Target, a bacterial group 1 truncated hemoglobin: MAETSLYYKLGGQKAIKAVVEEFYRRMLEDELVNELFKGIDMNRLKAHQTAFLSYALGGPVEYDGRTLREGHKGLNITSEQYERMIRIMNDTLKTFNVSTDDRIKIESFLRSVKPFVVGH

Starting design, an 89-residue minibinder: MSELERVLERLLSFVLRLLRRVRRVARRQGDERALELADHVEGVARNAYNNGDVTTLIMFVLFLIWFLEDVMGVTEEDDEEEERRERRQ

Predicted structure:
Amino acid sequence: MAETSLYYKLGGQKAIKAVVEEFYRRMLEDELVNELFKGIDMNRLKAHQTAFLSYALGGPVEYDGRTLREGHKGLNITSEQYERMIRIMNDTLKTFNVSTDDRIKIESFLRSVKPFVVGH
Amino acid sequence: MSELERVLERLLSFVLRLLRRVRRVARRQGDERALELADHVEGVARNAYNNGDVTTLIMFVLFLIWFLEDVMGVTEEDDEEEERRERRQ
């Protein structure tokens, strides 16, 4: 039988919003990584991510496919900052009962792309 | 079409669309590392799709949006230009 989607495992749109809110709350509170978000309209970013995830997972939310940008600059992300982001993501997902198997997949993905991101 | 199949198709389609944008921006910027990333992500994304791995596809979409906006520094003007080109095609 097909595995239950993450949308239903998280409890629908309310839960997706809560995960997105908690993740960015932790990112903004962390003194090492919060500088990566200077100048970003965090409320718009969070709403955009929530809408996309809800749409992609089959929720009743419309999403027009546009990305959100205002005043962006390219970022230079250090290895330490990247590892901190991975830890914050993992800890957030754990508090929302995302399975260990799913969290391992997410961590493996983020580590596989690290060489392309760090020092970019 | 089942809900799972619909979600997988939406996610892969969006990943592939984002990868086209990454490649276009990377070529304009001379950013060979971004081109290598795009090839890597496409291969893993198609494998995730074939295996029904929704979690990995979601992470690719979130990663690619962040990568375009924050790492590559794509502006709203660049996105609007690419959208106009896509609509003309």
């Amino acid at each position: 039988m097909a595995e239950t989607s993450l949308y239903y495992k998280l409890g629908g749109q309310k839960a997706i919003k809560a995960v997105v809110e908690e993740f960015y709350r932790r990112m903004l509170e962390d003194e090492l990584v919060n500088e990566l978000f200077k100048g970003i309209d965090m409320n718009r970013l969070k709403a955009h991510q929530t809408a996309f995830l809800s749409y992609a997972l089959g929720g009743p939310v419309e999403y027009d496919g546009r990305t959100l940008r205002e005043g962006h600059k390219g970022l230079n992300i250090t290895s330490e900052q990247y590892e901190r982001m991975i830890r914050i993501m993992n800890d957030t997902l754990k508090t929302f009962n995302v399975s260990t198997d799913d969290r391992i997949k997410i961590e493996s993905f983020l580590r596989s792309v690290k060489p392309f991101v760090v020092g970019h | 079409m089942s809900e799972l199949e619909r979600v997988l198709e939406r996610l892969l389609s969006f990943v592939l669309r984002l990868l086209r944008r990454v490649r276009r921006v990377a070529r304009r910027q001379g950013d060979e590392r971004a081109l290598e990333l795009a090839d890597h992500v496409e291969g893993v994304a198609r494998n995730a799709y074939n295996n029904g791995d929704v979690t990995t596809l979601i992470m690719f979409v979130l990663f690619l949006i962040w990568f375009l906006e924050d790492v590559m520094g794509v502006t709203e003007e660049d996105d609007e230009e690419e959208e106009r080109r896509e609509r003309r095609q």

The site is largely helical and hydrophobic. Binder helix 3 lies against target F52, L53, I106, F109, V113 and V117, while helix 1 meets target Y55 and A56 and helix 2 covers target F116. All complexes here are modeled, and every binding outcome is a prediction drawn from them rather than a measurement. Each mutant is compared with the reference, the best design so far.

Problem: What does W66F, in binder helix 3, do to the starting design?

Solution: Computed binding goes up, and this mutant becomes the reference. The tryptophan touches target I77 and V117; phenylalanine keeps I77 and trades V117 for M85. The smaller ring may fit this hydrophobic patch more easily.

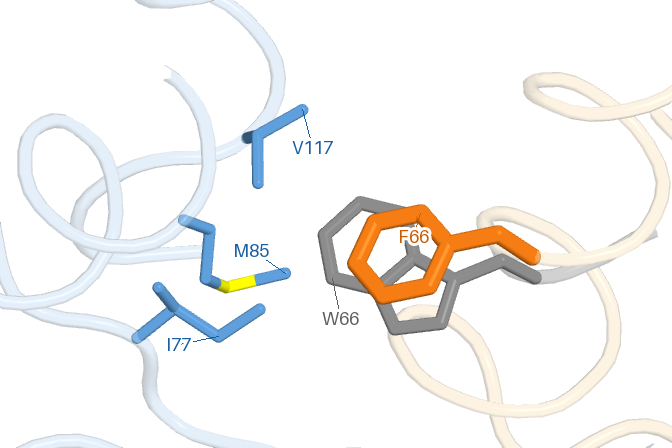
W66F, with the old side chain gray, the new one orange, and target I77, M85 and V117 blue. Here and below, any dashes link polar atoms that lie close in one sampled model; the text follows the consensus of the predictions, so the two can differ.

Problem: How does M59W, in the same helix, fare?

Solution: It is a poorer predicted binder. Methionine rests against target I106, F109 and L110, whereas tryptophan reaches V19, L93 and V98 and retains only I106. The binder shifts, suggesting that the rigid ring cannot fit where the flexible chain does.

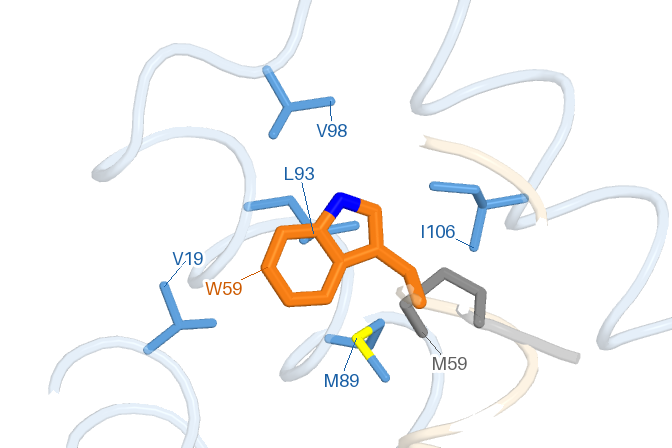
M59W near target V19, L93, V98 and I106, with the old binder laid onto the new pose.

Problem: What follows from D31N, in a binder loop?

Solution: Computed binding falls sharply. Aspartate hydrogen-bonds to target H120, and the mutant has no reliable placement on the target. Asparagine can also form hydrogen bonds, so this contact does not explain so large a drop.

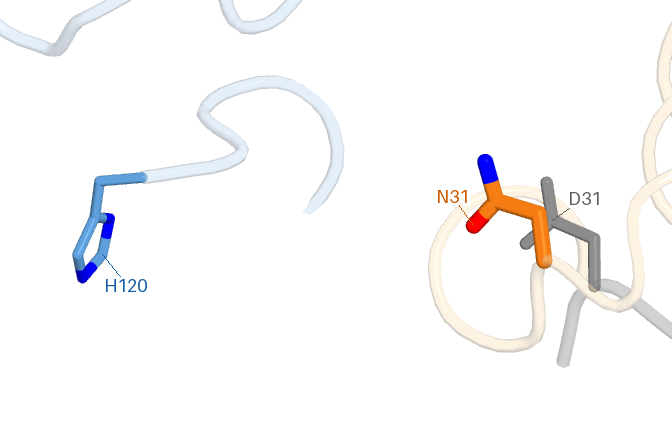
D31N beside target H120.

Problem: And E3Q/G73Y, in helix 1 and the loop after helix 3?

Solution: Computed binding goes down. Binder E3 touches target T4 and hydrogen-bonds to the S5 backbone, but glutamine only grazes target L6 and L57. Tyrosine leans on target H72, which glycine hardly reaches. The binder also shifts and loses hydrogen bonds to the target's C-terminus, and either mutation could be responsible.

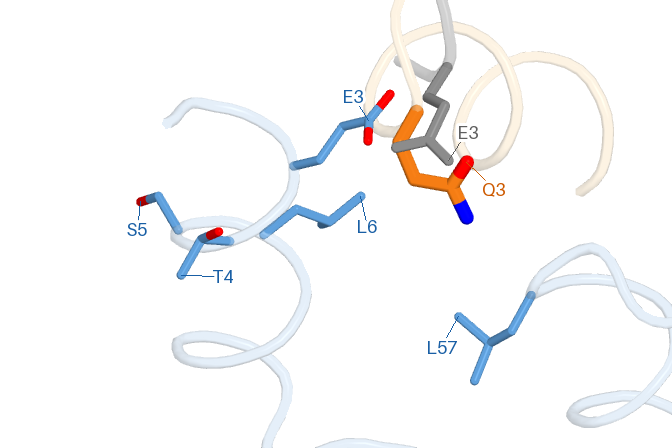
E3Q near target T4, S5, L6 and L57.

Problem: What is the effect of R21V, in helix 1?

Solution: The mutant is a poorer predicted binder and cannot be placed with confidence. The arginine only brushes target G65 and T67, so its contacts offer little explanation.

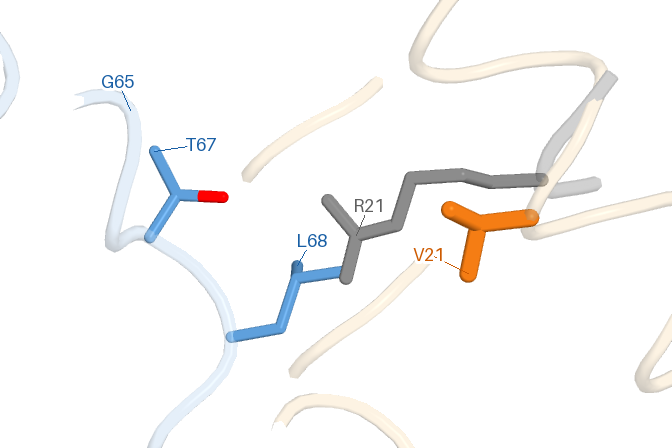
R21V with target G65, T67 and L68.

Problem: How does helix 3 take F60W?

Solution: Computed binding drops. Tryptophan keeps phenylalanine's contact with target F109 and adds V113, but binder L37 loses its own contact with V113. The larger ring may crowd its neighbors.

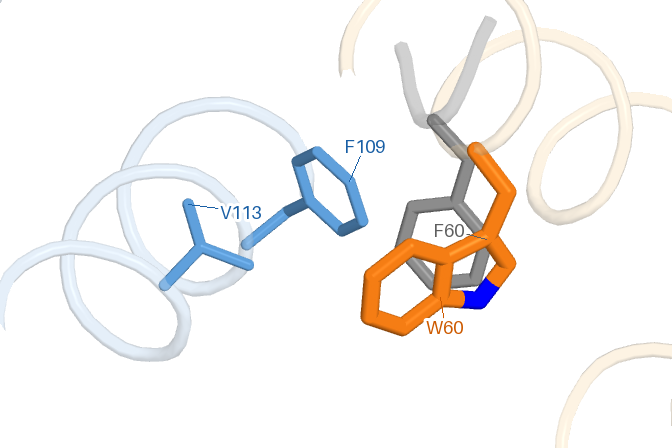
F60W beside target F109 and V113.

Problem: What comes of I58M/E80Q, in helices 3 and 4?

Solution: This is a much poorer predicted binder, with no dependable pose. Binder I58 lightly touches target L53 and L57, and binder E80 forms a salt bridge with target R66. Glutamine lacks the charge for that bridge and methionine reshapes the helix face, but their effects cannot be separated.

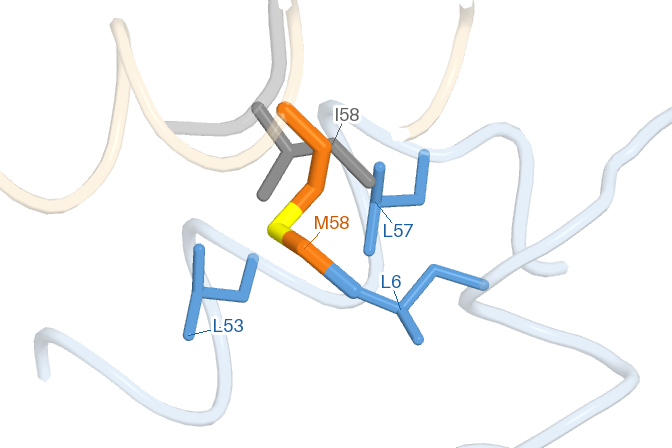
I58M near target L6, L53 and L57.

Problem: Where does E3A/F60M/F63D, in helices 1 and 3, stand?

Solution: Computed binding goes far down, and the model settles on no clear complex. In the reference, both phenylalanines touch target F109, with binder F63 also covering target V113 and V117. A charge on that hydrophobic surface is a plausible cause, though alanine also removes the side chain that bonds to target S5.

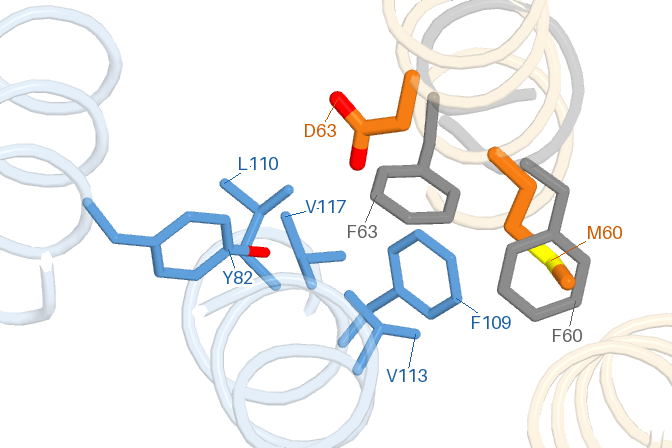
F63D and F60M with target F109, L110, V113 and V117.

Problem: What about L11W/D70M/G73Q, spread over helix 1, helix 3 and the following loop?

Solution: The result is a far poorer predicted binder whose position is uncertain. Binder L11 sits against target F52 and A56, binder D70 pairs backbones with target L75, and binder G73 skims target G71, H72 and G74. Each replacement is larger, so crowding is possible at any of them.

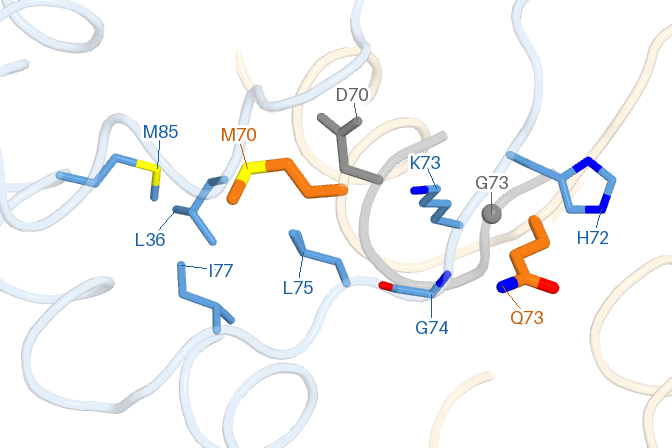
D70M and G73Q near target H72, G74, L75 and I77.

Problem: How does F14E/D70V, in helices 1 and 3, compare?

Solution: Computed binding rises, and both mutations enter the reference. Glutamate keeps phenylalanine's contact with target F52 but gives up Y55 and Y63. Position 70 leaves target L75 for F37 and I40, hydrophobic partners that should suit valine better than aspartate. That may contribute, but neither mutation is tested alone.

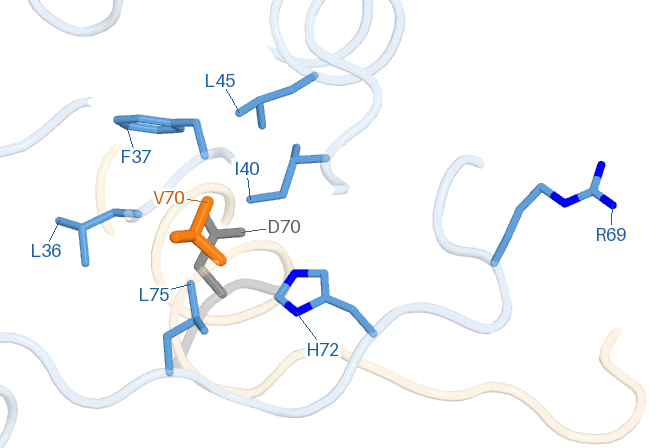
D70V among target L36, F37, I40 and L75.

Problem: What happens with F66M, in helix 3?

Solution: Computed binding is about unchanged, and the reference keeps F66. Both side chains touch target F37 and M85, with methionine exchanging I77 for F23. A hydrophobic group smaller than tryptophan seems to serve here, aromatic or not.

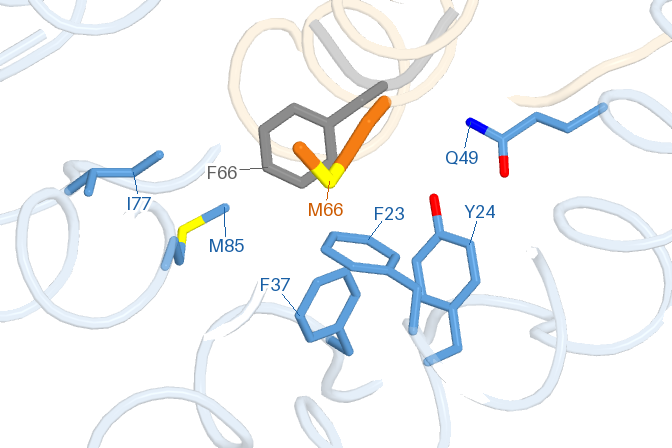
F66M with target F23, F37, I77 and M85.

Problem: What does V61L/F67L, also in helix 3, produce?

Solution: It gives a much poorer predicted binder. Position 61 keeps target F52 and adds L53, but position 67 lets go of target V117 and H120 without finding a lasting partner. Leucine may lack the ring's reach at 67, or be too bulky at 61.

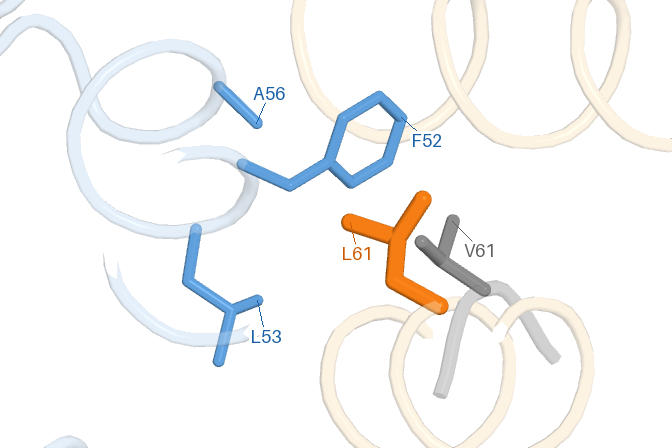
V61L beside target F52, L53 and A56.

Problem: And V71W, at the end of helix 3?

Solution: Computed binding goes down. Tryptophan keeps valine's backbone bond to target L75 and leaves H120 to spread over L75, I77, Y82, M85 and V117. Meanwhile binder F66 loses target I77, and binder D31 and F67 lose contacts with target H120. The new packing seems to come at its neighbors' expense.

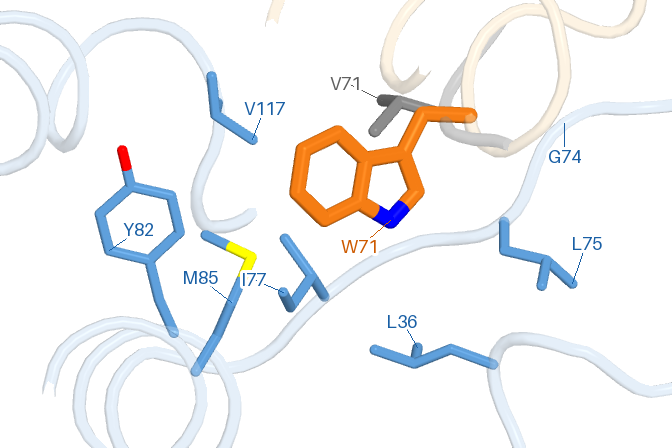
V71W among target L75, I77, Y82, M85 and V117.

Problem: How does E3S, early in helix 1, turn out?

Solution: Computed binding holds roughly level, and the reference stays. In this reference the glutamate only skims target E3, Y7 and L57, and serine likewise grazes target E3 and T4, consistent with a peripheral position.

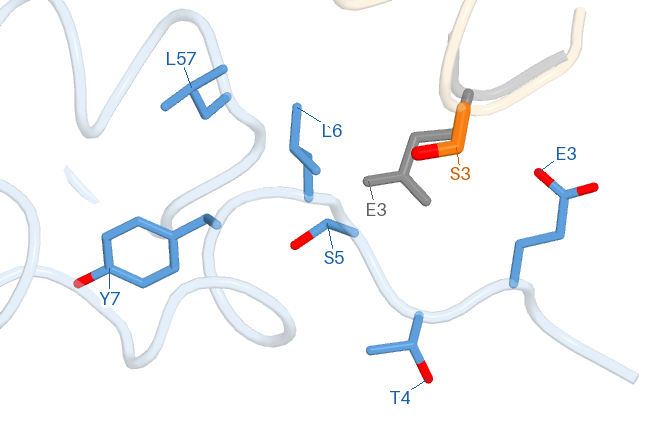
Binder E3S near target E3, T4, Y7 and L57.

Problem: What results from L37K/I65F/E76A, in helix 2, helix 3 and the strand?

Solution: Computed binding drops steeply, leaving no trustworthy pose. In the reference, binder L37 meets target V113 and F116, binder I65 meets target H48 and Q49, and binder E76 meets target L68. Charge on a hydrophobic patch, added bulk and lost packing could each play a part.

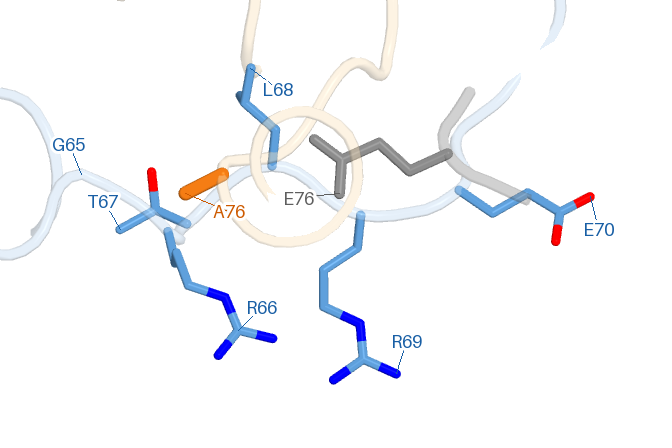
E76A near target T67, L68 and R69, with the mutant laid onto the earlier design's pose.

Problem: How does R10E/D31N/A34L, running from helix 1 to helix 2, perform?

Solution: It is a poorer predicted binder. Glutamate still touches target Y55 and A56 but lacks arginine's hydrogen bond to the Y55 backbone, presumably because it cannot donate one. Binder D31 bonds to target H120 and binder A34 brushes it, while neither replacement holds a contact. The cost cannot be assigned to one mutation.

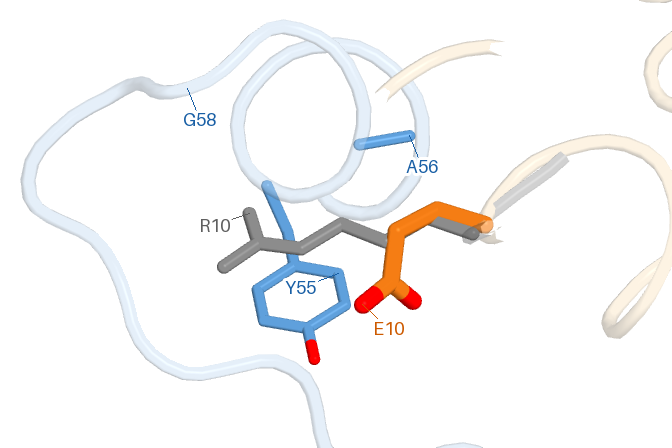
R10E beside target Y55, A56 and G58.

Problem: What does F60A do in helix 3?

Solution: Computed binding goes up, making this the reference. Alanine still touches target F109, and binder V44 now joins it there, while binder H40 settles against target S112. Given the decline with tryptophan, a small residue here may let helix 2 approach the target.

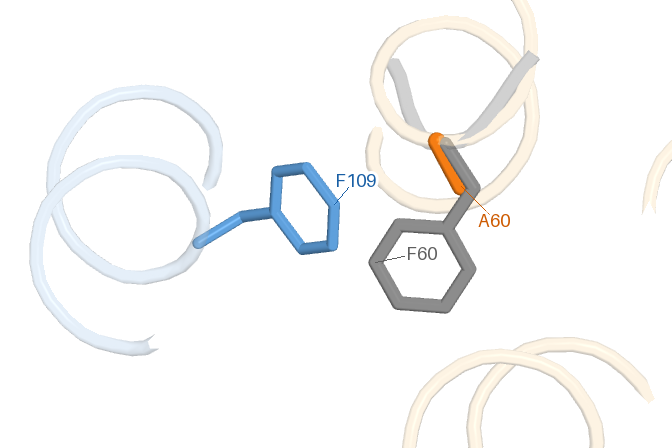
F60A beside target F109.

Problem: What comes of R17L/D31T/D53Y, in helix 1 and two loops?

Solution: It is a better predicted binder, and all three mutations are kept. Position 17 swaps a hydrogen bond to target Y63 for hydrophobic contact with target F52. Binder T31 and Y53 find no steady partners, giving up the hydrogen bond to target H120 and the salt bridge to target K105. Those polar links appear dispensable here, though the gain cannot be credited to leucine alone.

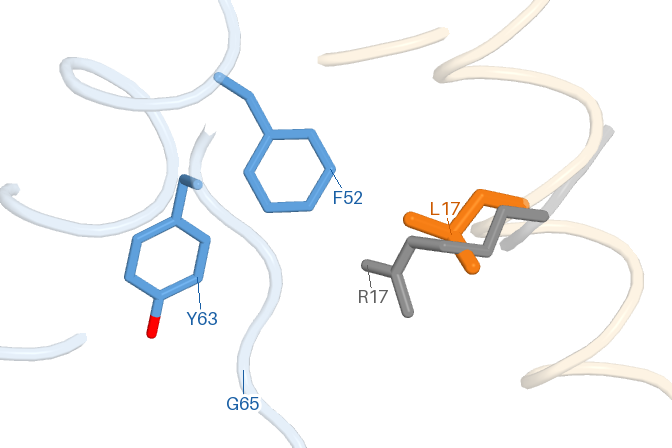
R17L with target F52, Y63 and G65.

The best design overall, a far better predicted binder than the start, carries F14E/R17L/D31T/D53Y/F60A/W66F/D70V: MSELERVLERLLSEVLLLLRRVRRVARRQGTERALELADHVEGVARNAYNNGYVTTLIMAVLFLIFFLEVVMGVTEEDDEEEERRERRQ

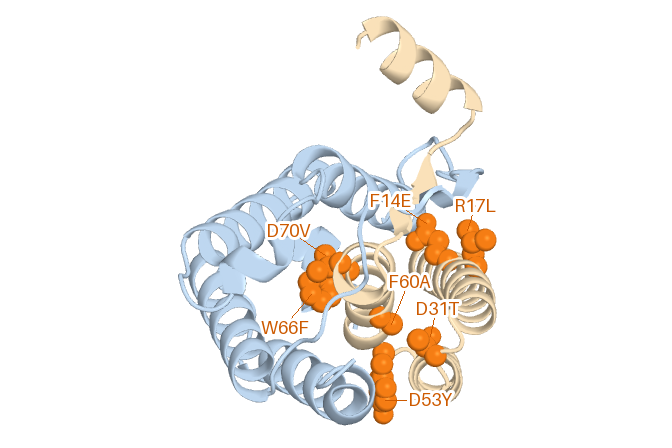
The final complex, with the target pale blue, the binder pale orange, and side chains that differ from the start as orange spheres.

The predictions favor a hydrophobic face on binder helix 3, with each side chain sized to its place. That means flexible M59 against target I106 and L110, a small residue at 60 beside target F109, and phenylalanine or methionine at 66 against target F37 and M85. On evidence from combined mutations only, they also favor binder F63 and F67 near target V117, valine at 70 against target F37, and leucine at 17 and 37 against target F52 and F116, respectively. At the rim, the best model has binder R10, R33 and the stretch from V71 to E77 hydrogen-bonding to the target backbone.

The predictions disfavor tryptophan at binder positions 59, 60, 66 and 71, even where it touches more of the target, as well as R21V, D31N and, less certainly, charge at 37 or 63.